The starting design was a 67-residue minibinder, modelled as two helices joined by a loop, with its second helix lying across a polyketide cyclase from Exiguobacterium.

Target sequence: MEQPQILEINAVIQRPVADVWTYWTEPDHIKAWNAASDDWHTTEATNDVQAGGRFSSHMAAKDGSVGFDFSGVYLEVILYEKLAYTIDDGRHVTILFTANGDETEVVETFEAESMNPPEMQQAGWQAILDRFKAYAEQH

Starting binder: SSERIKEVKAIIKTLNIQIREVERKLKIVGYDEGNKEYRHLAIQLMDLHAILRAYERELRDLEAGLQ

Predicted starting complex, target first:
Amino acid sequence: MEQPQILEINAVIQRPVADVWTYWTEPDHIKAWNAASDDWHTTEATNDVQAGGRFSSHMAAKDGSVGFDFSGVYLEVILYEKLAYTIDDGRHVTILFTANGDETEVVETFEAESMNPPEMQQAGWQAILDRFKAYAEQH
Amino acid sequence: SSERIKEVKAIIKTLNIQIREVERKLKIVGYDEGNKEYRHLAIQLMDLHAILRAYERELRDLEAGLQ
């Protein structure tokens, strides 16, 4: 049986893991950093950070022309170490946090979708992770 | 390199074409977050914008490295 392609992105964030976790998981922070580009924003976020809990972010173009909910269900939550969830399209995502003093390595893996070339998917997801890194390092 | 710059510029051009086509389809379907086709196109549009921004940043970095 053919397995889905797994893509990986990563960042080293110059902040302790407890801070990185807070910025990643708290809805007010999510609304501040979670955007595809400067033309997009997250207008509302909810996040029940526990196994079986749901998350939802309303993502929209700033000009009001388009919006949708990005939602899913957590499969596993290990405080300061791991988030694993299924997005509503069925794809699995895993985020690993590794503390190293005042730094945190974030490694994110996700199942590829079939519409875009994998390299481009990786680039797009990396761009959003880079926005998070910039946000976290400013706070 | 000069070859990578040309490649990235071509990718950006293609992405802009794809974005305009998805925007055209969204206008035809009409704004309706409860509609499956609408949501599929909206997600596709956001993904294309994230990809576009990634390549635009790469292009800026490559061109800055030539200076």
């Amino acid at each position: 049986m053919e397995q889905p392609q797994i893509l990986e992105i990563n960042a080293v964030i110059q902040r302790p893991v407890a801070d990185v976790w807070t910025y990643w998981t708290e809805p007010d922070h999510i609304k501040a950093w979670n955007a595809a580009s400067d033309d997009w924003h997250t207008t509302e976020a909810t996040n029940d950070v526990q196994a079986g809990g749901r998350f939802s972010s309303h993502m929209a173009a700033k000009d009001g022309s388009v919006g949708f909910d990005f939602s899913g269900v957590y499969l596993e939550v290990i405080l300061y170490e791991k988030l694993a969830y299924t997005i509503d399209d069925g794809r699995h995502v895993t985020i690993l946090f590794t503390a190293n003093g005042d730094e945190t390595e974030v490694v994110e893996t996700f199942e590829a979708e079939s519409m875009n070339p994998p390299e481009m998917q990786q680039a797009g997801w990396q761009a959003i992770l880079d926005r998070f890194k910039a946000y976290a390092e400013q706070h | 390199s000069s070859e990578r710059i040309k490649e990235v510029k071509a990718i950006i051009k293609t992405l802009n074409i794809q974005i305009r086509e998805v925007e055209r389809k969204l206008k035809i379907v009409g704004y309706d977050e409860g509609n499956k086709e609408y949501r599929h196109l909206a997600i596709q549009l956001m993904d294309l914008h994230a990809i576009l921004r990634a390549y635009e940043r790469e292009l800026r970095d490559l061109e800055a490295g030539l200076q």

All structures and binding outcomes here were predicted by computer, and none was measured.

At the centre, binder A42, I43, L45 and M46 covered an aromatic patch formed by target W40 and F68. Binder H49 hydrogen-bonded to target W40, and binder R53 formed a salt bridge with target D39. Binder I51 and Y55 rested against target M120, while binder D47 sat near the like charge of target E113.

Round 1 made the binder mutations Q44→L, L45→V and Y55→T, and was predicted to be strongly deleterious. The original side chains had touched target M115, W40 and the M120/A123 surface, respectively. The variant could not be placed reliably, so lost packing was only a possible explanation.

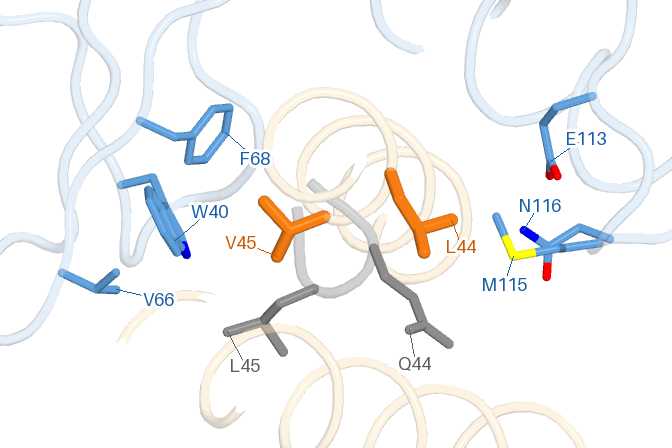
Q44→L and L45→V near target W40 and M115, with old side chains gray, new ones orange and target residues blue. Only one of the repeated predictions is pictured each time, with dashes for its possible hydrogen bonds; the discussion ignores those that don't recur across predictions.

Round 2 combined M46→I, I51→S and R53→Q, also predicted to be strongly deleterious. Binder I46 no longer reached target A36, binder S51 traded packing for a backbone hydrogen bond to target M120, and binder Q53 gave up the salt bridge. New polar contacts apparently could not repay these losses.

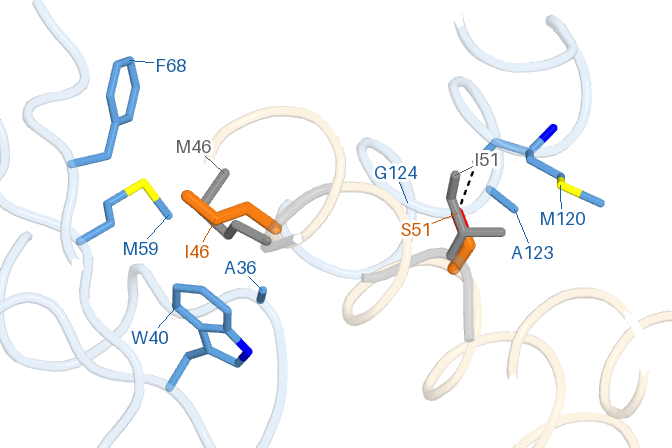
M46→I and I51→S beside target A36, W40, F68 and M120.

In round 3, M46→S alone was predicted to be beneficial and became the running best. Serine still touched target W40 and F68 but left A36 and M59, while binder E33 settled against target H58. These contacts did not clearly explain the gain.

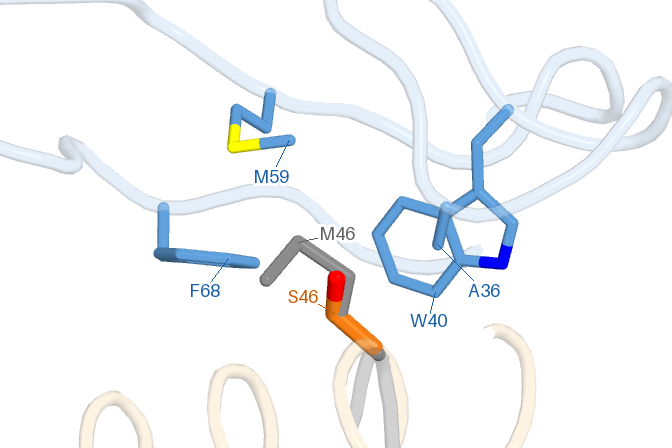
M46→S among target A36, W40, M59 and F68.

Round 4 tried A64→E, which was predicted to be neutral and was not kept. Neither side chain made lasting contact with the target.

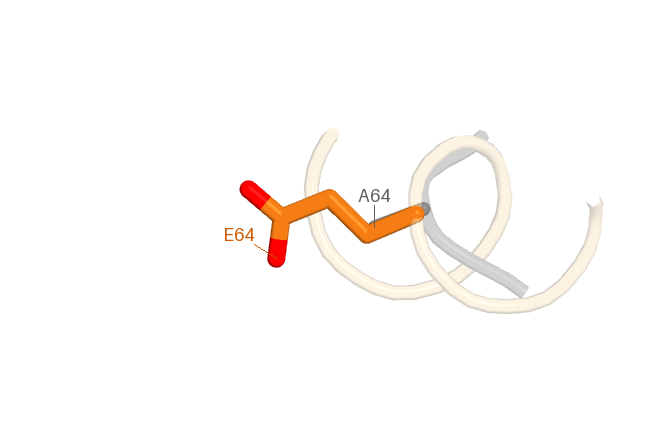
A64→E, with no target residue close enough to draw.

Round 5 brought S46→M, D47→Y and H49→Q, together predicted to be beneficial. Binder Y47 nestled among target N116, M120, Q121, G124 and W125, hydrogen-bonding to the last. Binder Q49 preserved the bond to target W40, and the restored methionine regained target A36. The pose shifted, adding hydrogen bonds from binder R39 to the target D69 backbone and from binder Q44 to target N116, while binder E33 lost target H58. Replacing a repelled carboxylate with a well-packed ring plausibly helped, though no mutation was isolated. All three were carried forward.

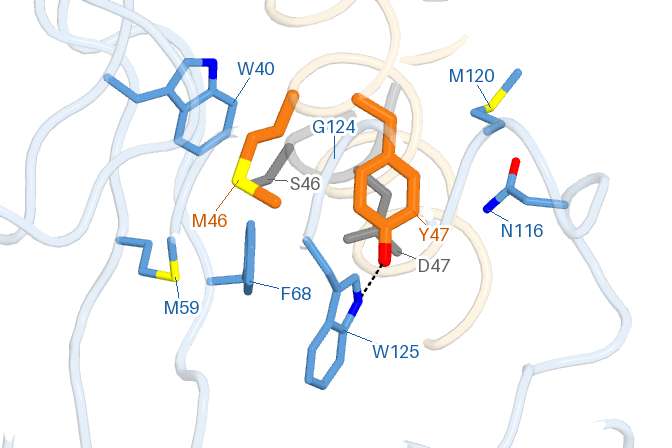
D47→Y and S46→M against target W40, F68, M120 and W125.

For round 6, E23→K, K36→P and Y38→F were predicted to be beneficial, and all joined the running best. Binder F38 stayed against target V66 but, lacking a hydroxyl, lost the bond to the target G67 backbone. Binder E33 recovered its bond to target H58, and binder R39 and A42 gained packing with target F68 and V66, respectively. Binder positions 23 and 36 made no steady contact, so any contribution was probably indirect, perhaps from proline stiffening the start of the helix.

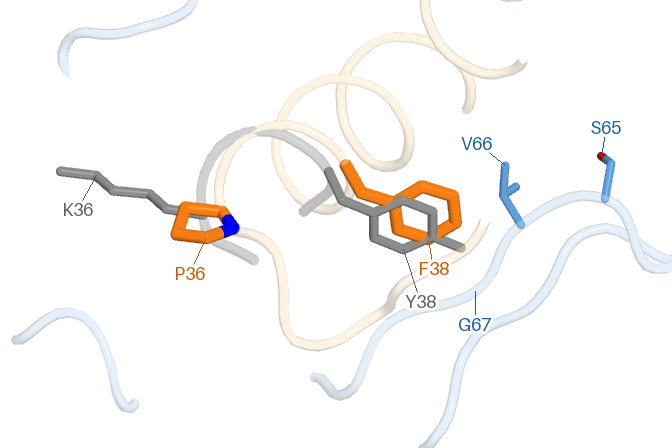
Y38→F and K36→P, with target S65, V66 and G67.

Round 7 made the single mutation R53→Y, predicted to be deleterious. Tyrosine kept touching target S37 and hydrogen-bonded to target D38, but forfeited the salt bridge with target D39. This acidic loop seemed to prefer arginine's charge.

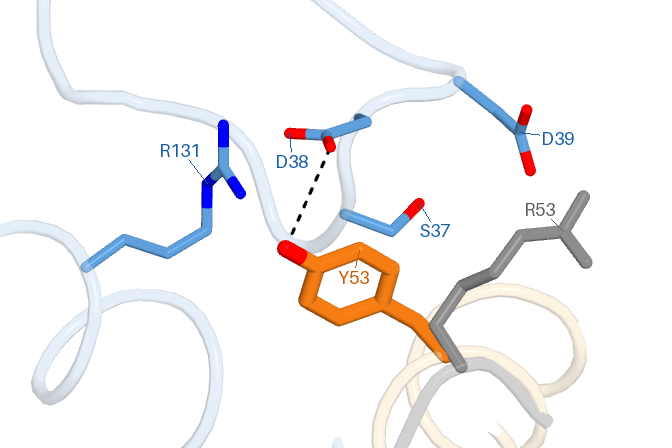
R53→Y beside target S37, D38 and D39.

E33→N, Y47→Q and Q49→N followed in round 8 and were predicted to be deleterious. Binder N49 still bonded to target W40, but binder N33 lost the bond to target H58, and binder Q47 retained only target M120. Glutamine probably could not replace the ring's broad surface.

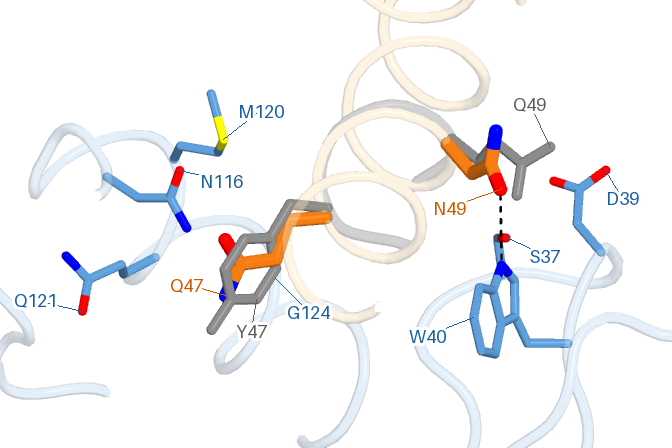
Y47→Q and Q49→N near target D39, W40, M120 and G124.

In round 9, the prediction for E33→Y, L45→I and Y47→I was strongly deleterious. Binder I47 reached only target M120 and G124, binder Y33 touched target H58 without a hydrogen bond, and binder position 45 stayed peripheral. Hydrophobicity alone appeared insufficient at position 47.

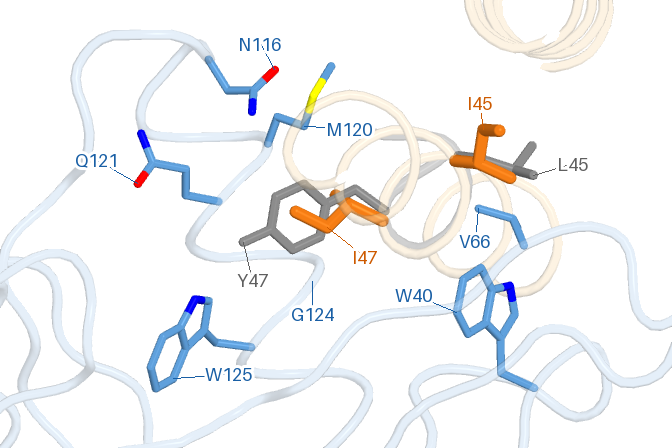
Y47→I and L45→I with target W40, M120, G124 and W125.

Round 10 introduced R39→K, M46→V and R53→K, a set predicted to be strongly deleterious. Binder K39 and V46 kept their predecessors' partners, but binder K53, though still positive, made no salt bridge to target D39. Arginine's reach and forked tip may have mattered, as may valine's poor fit to helices.

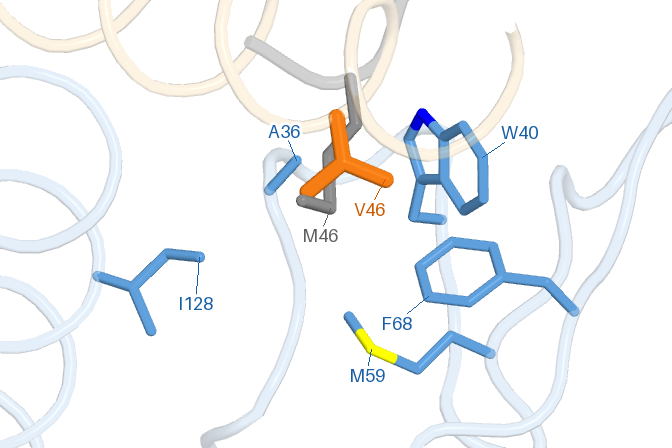
M46→V among target A36, W40, M59 and F68.

R39→G, I43→E and Q49→F, in round 11, were likewise predicted to be strongly deleterious. Glycine abandoned target F68 and D69, and phenylalanine could not hydrogen-bond to target W40. Binder E43 gained a salt bridge with target R91 but also approached target E113, where repulsion may have offset it.

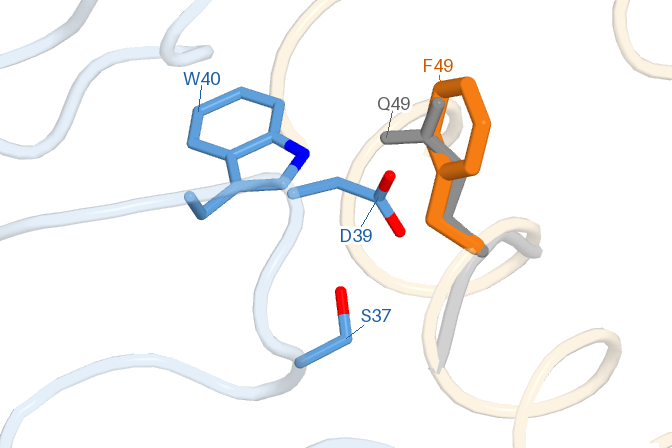
Q49→F beside target S37, D39 and W40.

Round 12 tested F38→L, R39→H and Q49→I, with a deleterious predicted effect. Binder H39 preserved arginine's contacts, but binder L38 only grazed target V66, and binder I49 lost the bond to target W40. The binder's loop also loosened its hold, so the cost may have been shared.

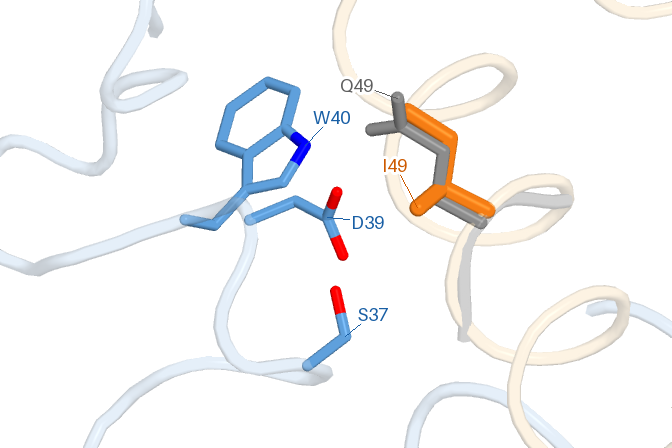
Q49→I next to target S37, D39 and W40.

With Y47→V, L48→F and R53→K, round 13 was predicted to be strongly deleterious. Valine lost target N116, Q121 and W125, while phenylalanine simply met target M120 as leucine had. Lysine again failed to bridge to target D39, suggesting that charge alone was not enough.

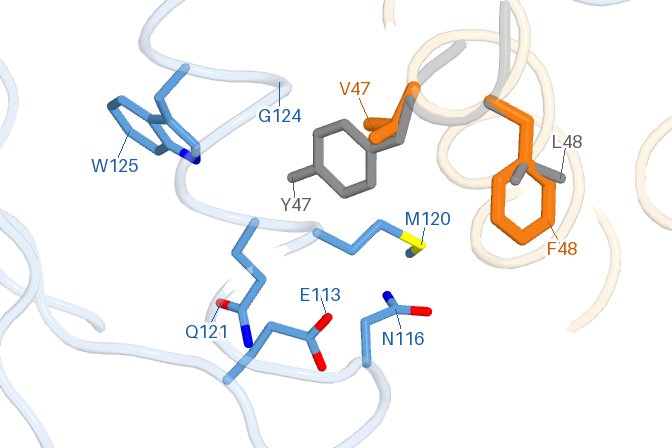
Y47→V and L48→F near target N116, M120 and W125.

Round 14 grouped E33→P, R39→Y and R53→V, and the prediction was strongly deleterious. The mutations removed, in order, the hydrogen bond to target H58, the bond to the target D69 backbone and the salt bridge to target D39. Added packing by binder L45 and M46 apparently did not compensate.

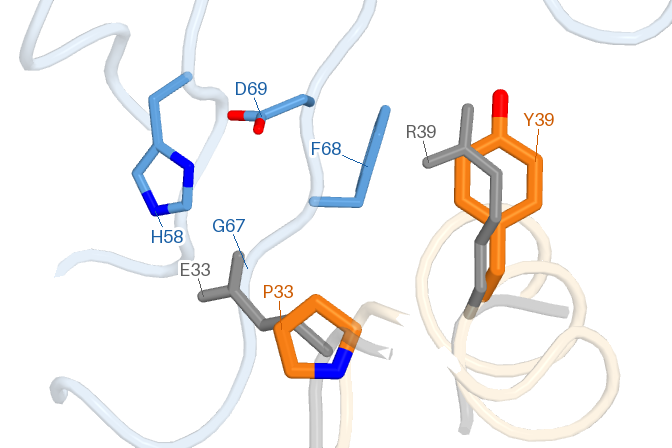
E33→P and R39→Y along target H58, G67, F68 and D69.

In round 15, F38→Y, A50→M and R53→I were predicted to be strongly deleterious. Binder Y38 regained its bond to the target G67 backbone, and binder M50 extended to target G124, W125 and I128. However, the salt bridge vanished and packing around target V66 thinned. Methionine may also have crowded a space suited to alanine.

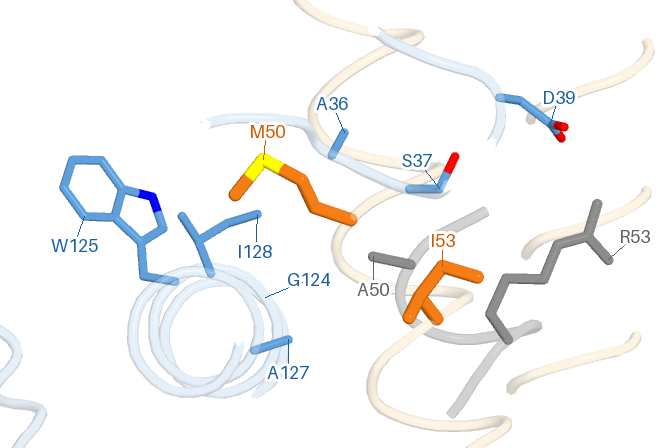
A50→M and R53→I with target A36, D39, W125 and I128.

Round 16 applied R39→Y, L45→F and Q49→V, jointly predicted to be deleterious. Binder F45 gained contact with target W40 and V66, but the other mutations removed hydrogen bonds to target D69 and W40. Extra nonpolar contact again seemed a poor exchange for polar anchors.

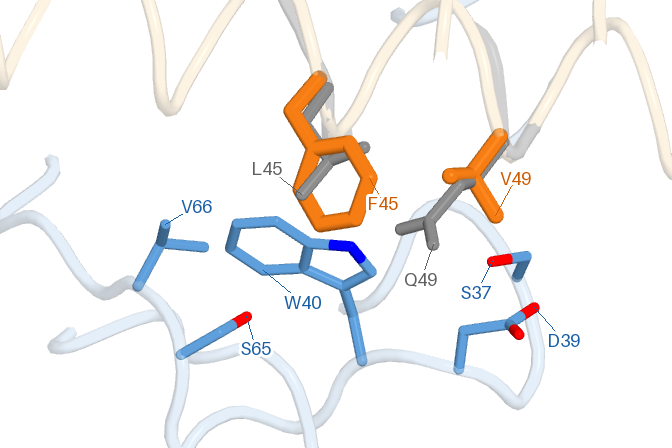
Q49→V and L45→F near target D39, W40 and V66.

Y31→R, A54→K and A64→E made up round 17 and were predicted to be neutral, leaving the running best unchanged. Binder R31 hydrogen-bonded to the backbone of target G64 and S65, perhaps balancing the lost bond between binder E33 and target H58. The other two positions made no lasting contact.

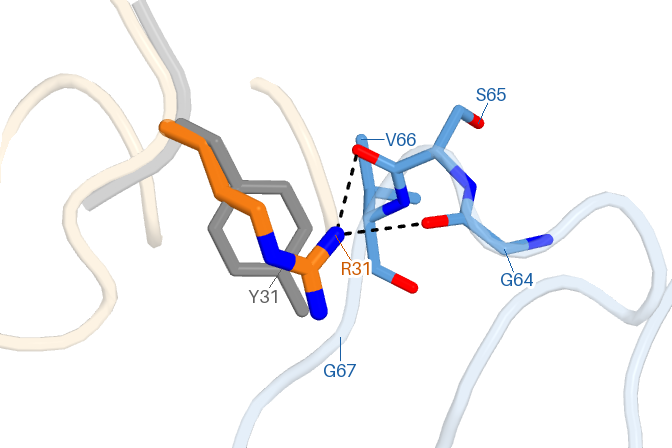
Y31→R beside target G64, S65, V66 and G67.

The best design overall was therefore that of round 6, carrying E23→K, K36→P, Y38→F, D47→Y and H49→Q. It was predicted to bind far better than the start, with a confidently modelled interface.

Final binder: SSERIKEVKAIIKTLNIQIREVKRKLKIVGYDEGNPEFRHLAIQLMYLQAILRAYERELRDLEAGLQ

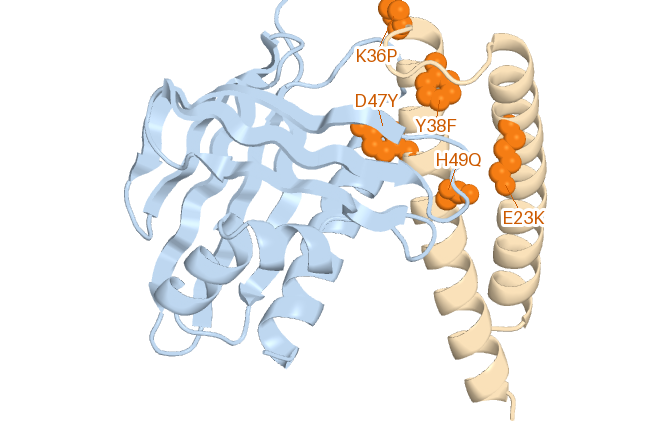
The final complex, with the target pale blue, the binder pale orange and side chains that differ from the start as orange spheres.

Against this target, the predictions favored a helix with a packed centre and precise polar anchors. The best binder had tyrosine at 47 against target M120 and W125, a hydrogen-bonding side chain such as glutamine at 49 for target W40, and arginine at 53 for target D39. Of these, only the arginine was tested by a lone mutation. Support came from binder E33 at target H58, binder F38 at target V66, and binder R39 and I43 at target F68. Binder position 46 accepted methionine or serine, with serine ahead in the only direct comparison.

The predictions disfavored designs that shrank binder Y47, replaced binder R53 even with lysine, put a nonpolar residue at 49 or a β-branched one at 46, or placed an acid near target E113, although most of that evidence came from combined mutations.